The target is a bacterial SnoaL-like domain-containing protein.

Target sequence: MFTSPNPALNANKQVVYRILRELLDAGHWEKADELLSAEYLQHNPNAQSGRDAVVDYFTKVLKVKPQPLPERLNMKIIAVVAESDLVTVLYPRTVRDPKVAGGSYTTTWYDTWRIKDGKAVEHWDPALLGEVPDLR

Starting binder sequence: SLLEEIKEFLKELKEMEEENKKEGKEGSKNDLMLKIVIKFFKDYYELLKEFLEKYKDSEDFEEKYKEFKEFIKNAYGHLFGGFGFMNFN

The predicted pose of the binder on its target:
């Protein structure tokens, strides 16, 4: 999923694969300088822009600790699409079914990164201001 | 226990929230994300408590617990711009 016969798109998909696996899944935030630009423009309305801001948030607020690199990513991935300088990852998302006690249904989530010079410089997702999944 | 660990972490998060208030940072982007994280861990605490009440003595506890962790990850993993909470212990 994270490959392409086009070398430029393949390289961009590989940057995203490392972000997912090494930073987000395994918590190796010391590698953020290799993968994120200093400015790292964040369009999620709940999150601060900047590489240092995201590293501090995961390491100091959430207190994520480095773990062994996973053999497989921890989430199912529907698709990885690369075009121009953008890479989009589509995922299944579980949400509460308000009509069924204890029930849930599947919808979708995405992340989109812009890649420049081997680093992610910009990020989008469909988050709404203050949104928390309600599974209770 | 994991329930006690979550409860202690919630206490730490609430202390960070109070510090933001004292420093005039209430409503900042970091404060918004902190409130979202607090809500998540409150929900996680209750879901885990319900899970343990139902399954802690079952013969297939380990398999049920694996399924529970995967459910939490799939439901909440996207909340923080990715899978930052996948390292729950």
């Amino acid at each position: 999923m994270f490959t392409s016969p086009n070398p430029a798109l393949n390289a961009n998909k590989q940057v995203v694969y490392r972000i997912l696996r090494e930073l987000l899944d395994a918590g190796h935030w010391e590698k953020a300088d290799e993968l994120l630009s200093a400015e790292y423009l964040q369009h999620n309305p709940n999150a601060q822009s900047g590489r240092d801001a995201v590293v501090d948030y995961f390491t100091k607020v959430l207190k994520v600790k480095p773990q062994p690199l996973p053999e497989r990513l921890n989430m199912k991935i529907i698709a990885v699409v690369a075009e121009s300088d953008l890479v989009t990852v589509l995922y299944p998302r579980t949400v509460r079914d308000p009509k069924v006690a204890g029930g849930s249904y599947t919808t979708t989530w995405y992340d989109t990164w812009r890649i420049k010079d081997g680093k992610a410089v910009e990020h989008w997702d469909p988050a709404l201001l203050g949104e928390v999944p309600d599974l209770r | 226990s994991l329930l006690e660990e979550i409860k202690e972490f919630l206490k730490e998060l609430k202390e960070m929230e109070e510090e933001n208030k004292k420093e005039g940072k209430e409503g900042s982007k970091n404060d918004l994300m902190l409130k979202i994280v607090i809500k998540f861990f409150k929900d996680y605490y209750e879901l885990l408590k319900e899970f343990l009440e139902k399954y802690k003595d079952s013969e297939d506890f380990e398999e049920k617990y694996k399924e529970f962790k995967e459910f939490i990850k799939n439901a909440y993993g996207h909340l923080f711009g990715g899978f930052g909470f996948m390292n729950f212990n």

All structures and binding outcomes here are computer predictions, not measurements.

## Variant 1: positions 16 and 75

Changing the binder's M to I at position 16 and A to K at position 75 weakens the modelled interaction, so the starting design stays. In helix 1, I16 only grazes target V61, which methionine rested against. In helix 3, K75 reaches target T94 and hydrogen-bonds to the L135 backbone, but binder F71 loses both residues.

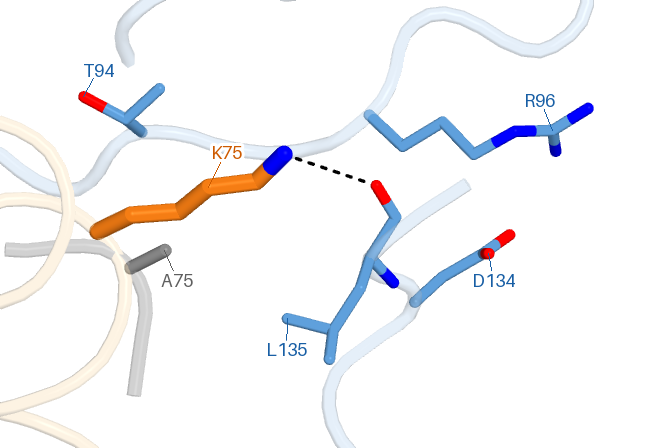
A to K at position 75 beside target T94, R96, D134 and L135, with the old side chain gray, the new one orange and the target's residues blue. These views use one predicted model apiece and draw its polar contacts as dashes; the text counts only contacts that most of the models share.

## Variant 2: positions 32, 34, 50 and 73

This variant carries L to Y at position 32, L to K at 34, E to Q at 50 and K to I at 73. It ranks lower and is dropped. Neutral Q50 gives up the salt bridge to target R136, and I73 loses a hydrogen bond to the backbone of target N74. These losses may outweigh Y32's added contact with target G130.

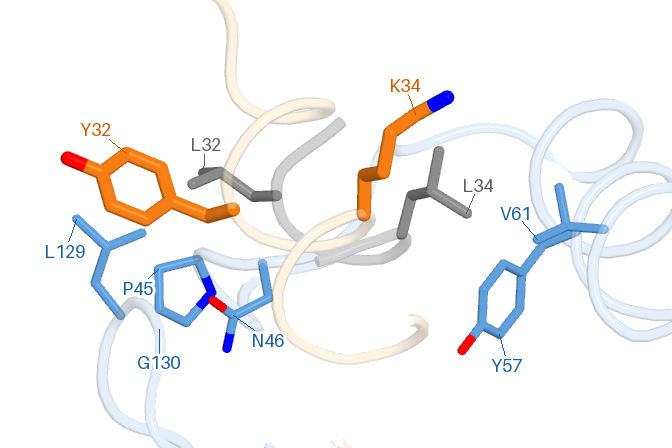
L to Y at position 32 and L to K at 34, with target N46, Y57, V61, L129 and G130.

## Variant 3: positions 75, 77, 79 and 82

With A to K at position 75, G to F at 77, L to Q at 79 and G to Q at 82, the modelled interaction gets stronger, and this becomes the running best. K75 keeps contact with target L135. In the loop after helix 3, F77 meets target M75, Q79 adds W109 to its P133 contact, and Q82 touches D25 and forms a backbone hydrogen bond with L24. Broader loop contact plausibly helps, though no edit can be credited alone.

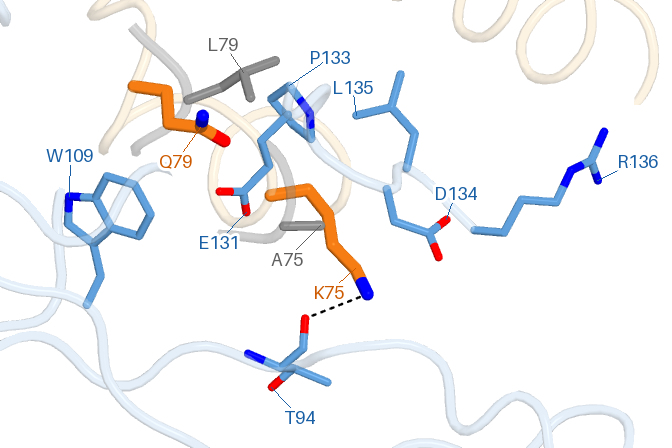
A to K at position 75 and L to Q at 79, with target T94, W109, P133 and L135.

## Variant 4: positions 13, 43, 47 and 81

The edits are L to A at position 13, D to H at 43, L to Q at 47 and G to A at 81. The variant ranks far lower and is discarded. No reliable binding arrangement emerges, so contacts cannot identify the cause. Of these residues, L47 had the firmest contacts, with target L135 and R136.

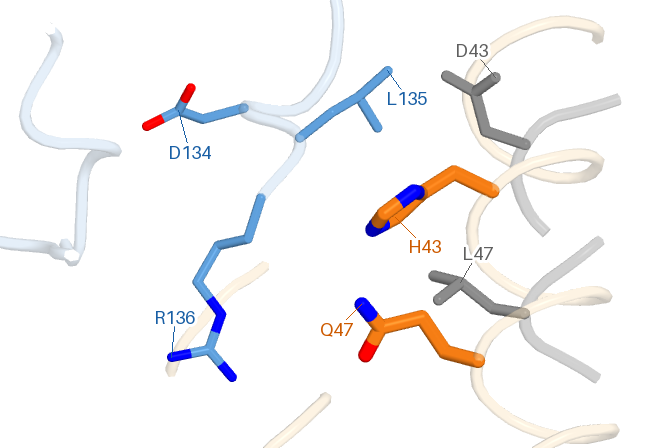
D to H at position 43 and L to Q at 47, with target D134, L135 and R136.

## Variant 5: positions 43 and 72

Replacing D with L at position 43 and I with V at 72 gives a weaker modelled interaction, and neither edit is kept. L43 only brushes target P133 and L135, while the shorter V72 loosens its hold on L135. The added hydrophobic side chain apparently offers little in return.

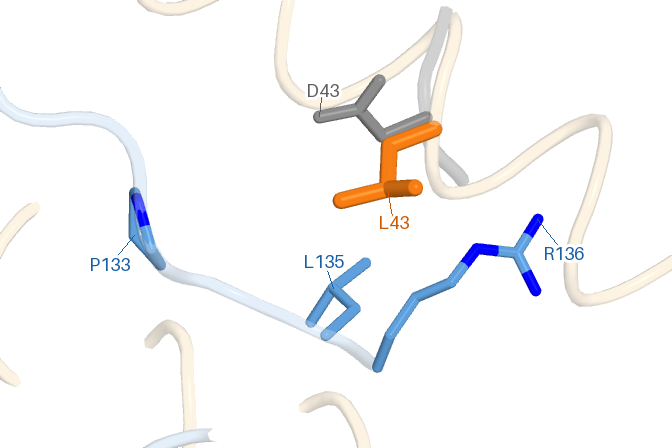
D to L at position 43, with target P133, L135 and R136.

## Variant 6: positions 29 and 33

K to E at position 29 and M to Q at 33 leave the ranking about the same, and the running best stands. Q33 retains methionine's contacts with target N46, A47 and Y57, suggesting that a polar side chain of similar length fits here. Position 29 touches the target only lightly with either charge.

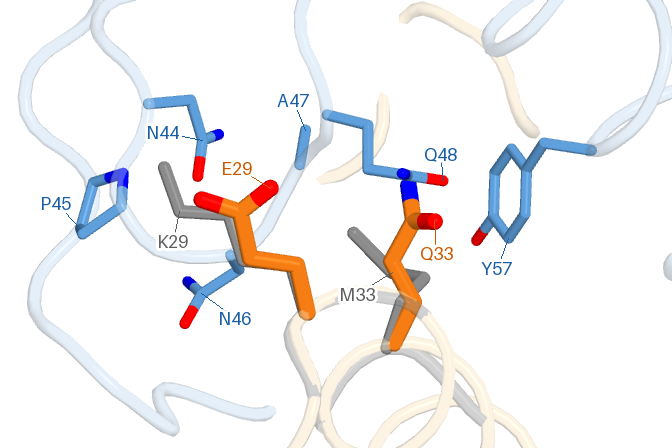
M to Q at position 33 and K to E at 29, with target N46, A47, Q48 and Y57.

## Variant 7: positions 78 and 79

Changing H to S at position 78 and Q to F at 79 makes the modelled interaction much weaker, and both edits are dropped. Histidine lay against target Y91 and W109, whereas the small serine just skims R93 and W109. F79 also leaves W109, settling against target E131, V132 and P133. Lost contact with the target's aromatic rings is a likely cost.

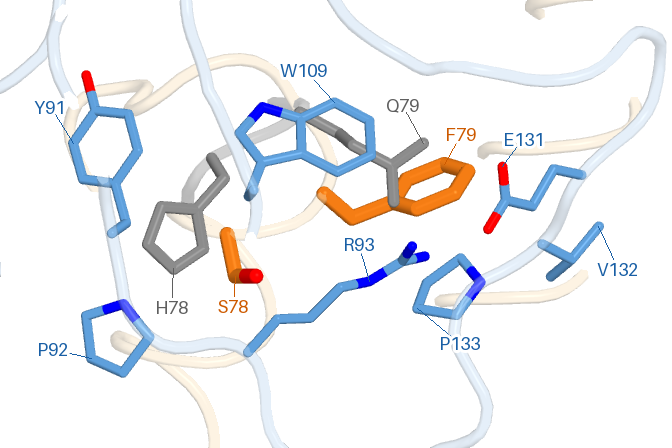
H to S at position 78 and Q to F at 79, with target Y91, R93, W109 and P133.

## Variant 8: positions 12 and 78

This variant, with E to K at position 12 and H to Q at 78, ranks far lower and is set aside. Q78 hydrogen-bonds to the backbone of target P92 and touches R93 and T94, but leaves Y91 and W109. Glutamine seems a poor substitute for the ring, although K12 also loses a faint contact with target K63.

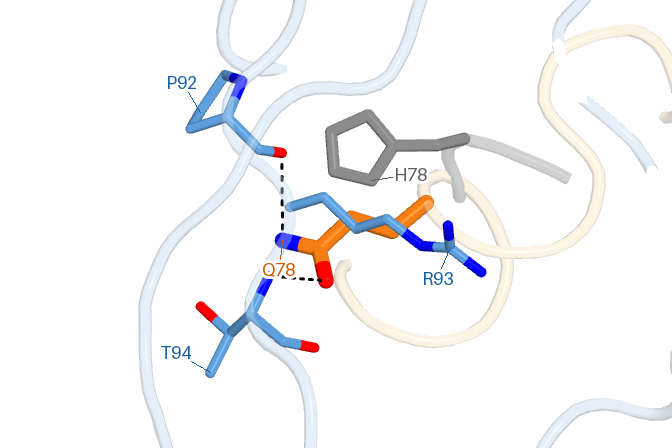
H to Q at position 78, with target P92, R93 and T94 and the old binder laid onto the new pose.

## Variant 9: positions 16 and 86

M to I at position 16 and M to S at 86 greatly weaken the modelled interaction and are not retained. Position 16 trades light contacts with target K60 and K63 for one with V61, and S86 skims target D25, V64 and Q67. These small changes do not explain the drop, though binder V37 also loses target Y57.

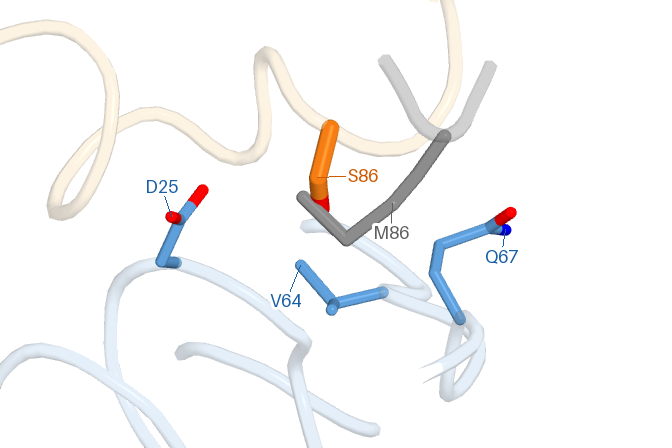
M to S at position 86, with target D25, V64 and Q67 and the old binder laid onto the new pose.

## Variant 10: positions 47 and 77

With L to I at position 47 and F to V at 77, the design ranks higher and becomes the running best. I47 keeps leucine's contacts with target L135 and R136, while V77 touches target M75 less than phenylalanine did. A large ring seems unnecessary at position 77, but the contacts do not explain the gain.

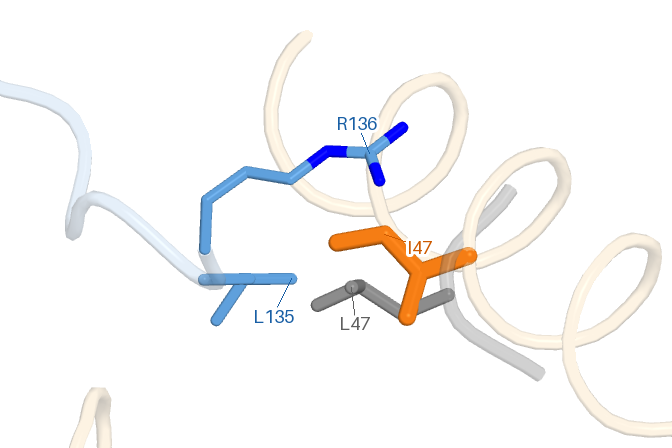
L to I at position 47, with target L135 and R136.

## Variant 11: positions 16 and 78

Combining M to I at position 16 with H to S at 78 ranks far lower, leaving the running best unchanged. I16 remains marginal at the interface. S78 contacts target R93 but loses Y91, W109 and histidine's hydrogen bond to the P92 backbone. Binder Q79 also loses target W109, suggesting that the loop sits less securely.

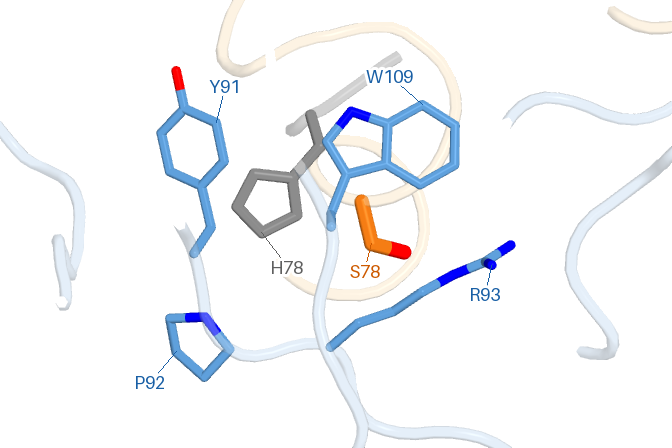
H to S at position 78, with target Y91, P92, R93 and W109.

## Variant 12: positions 26 and 81

After E to G at position 26 and G to F at 81, the modelled interaction gets weaker, and the variant is dropped. Position 26 has no lasting target contact either way. F81 presses against target L24 and M75, but the binder shifts, and its I72 and K75 lose target L135. Accommodating the ring may displace helix 3.

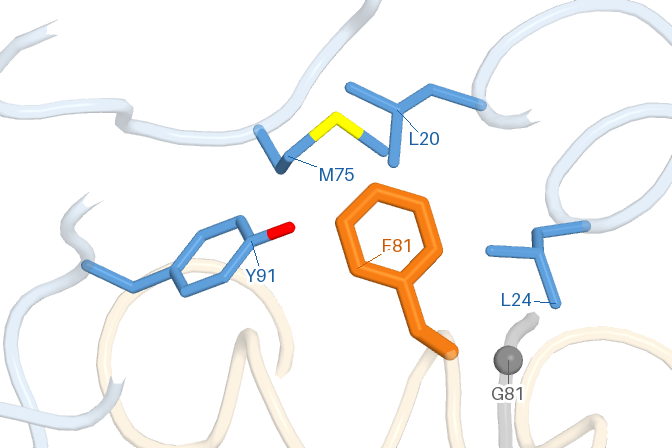
G to F at position 81, with target L20, L24, M75 and Y91.

## Variant 13: positions 7 and 36

Changing K to E at position 7 and I to A at 36 ranks far lower, and neither edit is kept. Position 7 stays clear of the target. In helix 2, I36 spanned target N46, G130 and V132, whereas alanine reaches only V132. The lost hydrophobic bulk is the likelier cause.

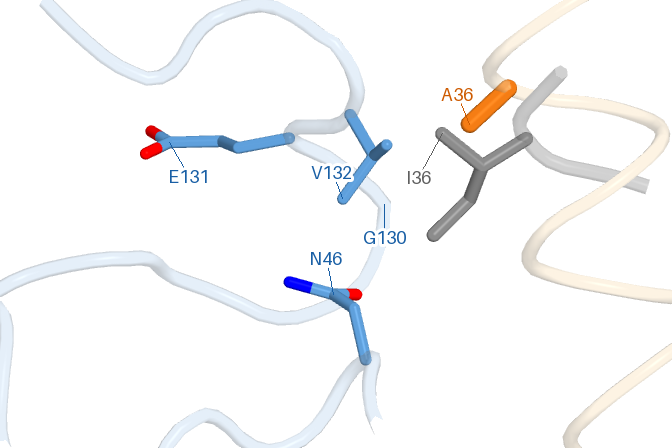
I to A at position 36, with target N46, G130, E131 and V132.

## Variant 14: positions 81 and 86

G to F at position 81 and M to F at 86 weaken the modelled interaction and are discarded. F86, like methionine, makes no lasting contact. F81 nestles among target L20, L24, M75 and Y91, yet binder I72 and K75 again lose target L135. Filling this hydrophobic patch appears to cost contact elsewhere.

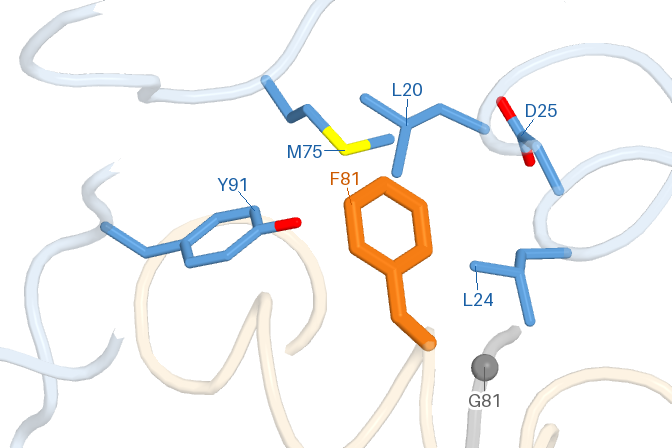
G to F at position 81, with target L20, L24, D25, M75 and Y91.

## Variant 15: positions 37 and 83

With V to A at position 37 and F to D at 83, the modelled interaction gets stronger, and this becomes the running best. Valine lay against target Y57, V61 and L62, while alanine only grazes Y57 and L62. Position 83 has no lasting contact either way, and binder K73 gains a hydrogen bond to target N74. The smaller side chains may let the binder settle differently, but the contacts leave this uncertain.

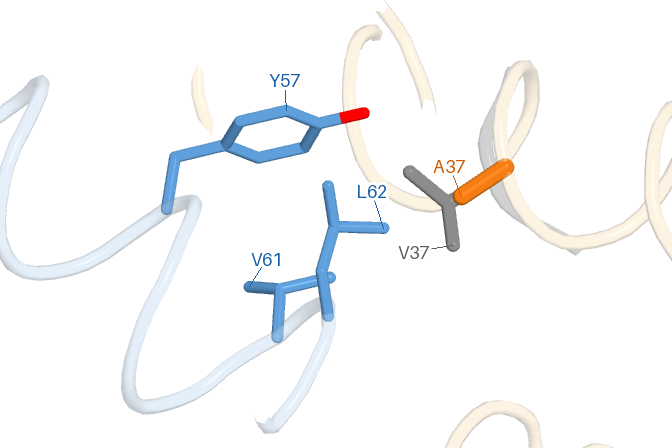
V to A at position 37, with target Y57, V61 and L62.

## Variant 16: positions 36 and 85

This variant changes I to M at position 36 and F to M at 85. It ranks far lower and is not kept. I36 sat against target N46, G130 and V132, and F85 against V64. Flexible methionines may match those surfaces poorly, but the model finds no dependable placement from which to judge.

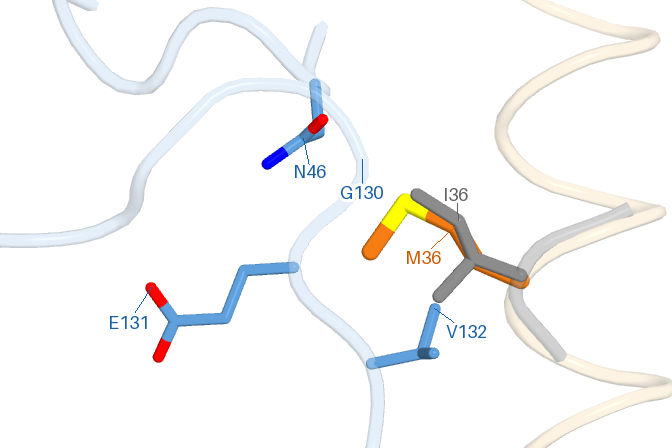
I to M at position 36, with target N46, G130, E131 and V132.

## Variant 17: positions 78 and 79

H to R at position 78 and Q to F at 79 make the modelled interaction much weaker, so both are dropped. In the running best, H78 touches target L24 and hydrogen-bonds to D111. Arginine gives these up and brings its positive charge near target R93, probably causing repulsion. F79 adds target E131 and P133, but binder N74 and K75 lose hydrogen bonds to target T94 and R93.

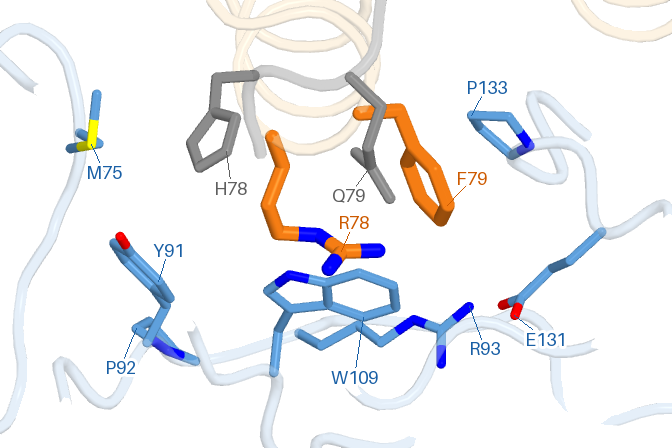
H to R at position 78 and Q to F at 79, with target R93, W109, E131 and P133.

## Variant 18: positions 32 and 50

Shortening L to A at position 32 and E to D at 50 ranks far lower, and the running best stands. A32 retains little of leucine's contact with target N46, while D50 keeps the salt bridge to target R136. The missing leucine may be the cause, although the shorter acid could also pull the binder out of position.

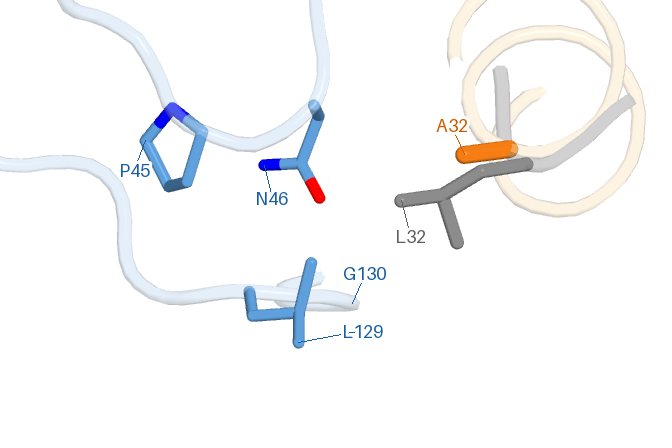
L to A at position 32, with target P45, N46, L129 and G130.

## Variant 19: positions 43, 79, 84 and 86

The edits are D to K at position 43, Q to Y at 79, G to Y at 84 and M to L at 86. The modelled interaction gets much weaker, and none is kept. Y79 adds target P133, Y84 hydrogen-bonds to the backbone of target L62 and K63, and K43 and L86 contribute little contact. However, binder N74 and K75 lose hydrogen bonds to target T94, R93 and R136, which may outweigh the additions.

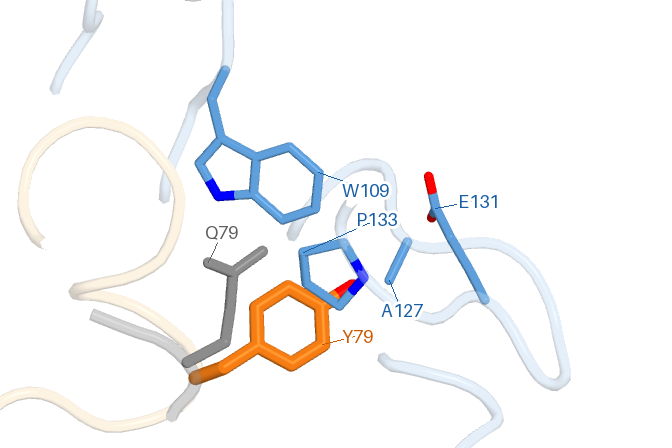
Q to Y at position 79, with target W109, A127, E131 and P133.

## The overall best design

Variant 15 is the overall best and ranks far higher than the start, with a confidently predicted interface. It carries A37, I47, K75, V77, Q79, Q82 and D83.

Final binder sequence: SLLEEIKEFLKELKEMEEENKKEGKEGSKNDLMLKIAIKFFKDYYEILKEFLEKYKDSEDFEEKYKEFKEFIKNKYVHQFGQDGFMNFN

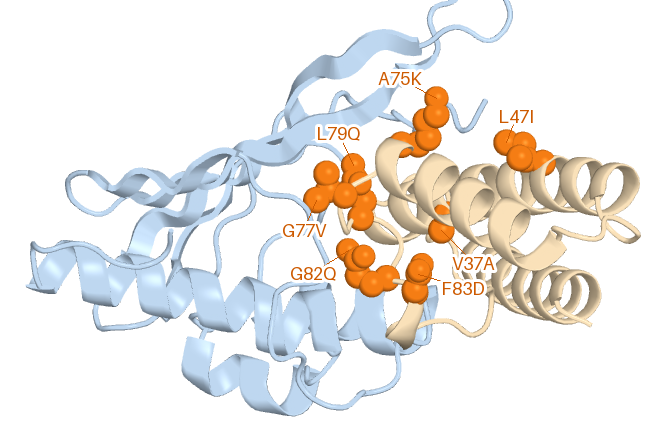
The final complex, with the target pale blue, the binder pale orange and side chains that differ from the start as orange spheres.

## What the target wants

Because edits came in groups, these preferences are inferences. Along binder helix 2, the predictions favor substantial hydrophobic side chains: L32 against target N46, I36 against N46, G130 and V132, and F40 and I47 against L135. E50 supplies a salt bridge to target R136. Position 37 can be small, and position 33 tolerates glutamine.

In helix 3, they favor I72 against target L135 and hydrogen bonds from binder K73, N74 and K75 to target N74, T94 and R93, respectively, largely through backbone atoms. In the following loop, they favor histidine at 78, near target L24 and D111, with the modestly sized V77 and Q79 against target W109. Binder F9, L13, M16 and F85 cover the target's stretch from V61 to V64.

The predictions disfavor variants that replace H78 or I36, shrink L32, or introduce isoleucine at 16 or an aromatic ring at 79 or 81. Bulky additions to the loop often gain local contacts while losing those of helix 3, so preserving the existing fit appears to matter more than adding contact.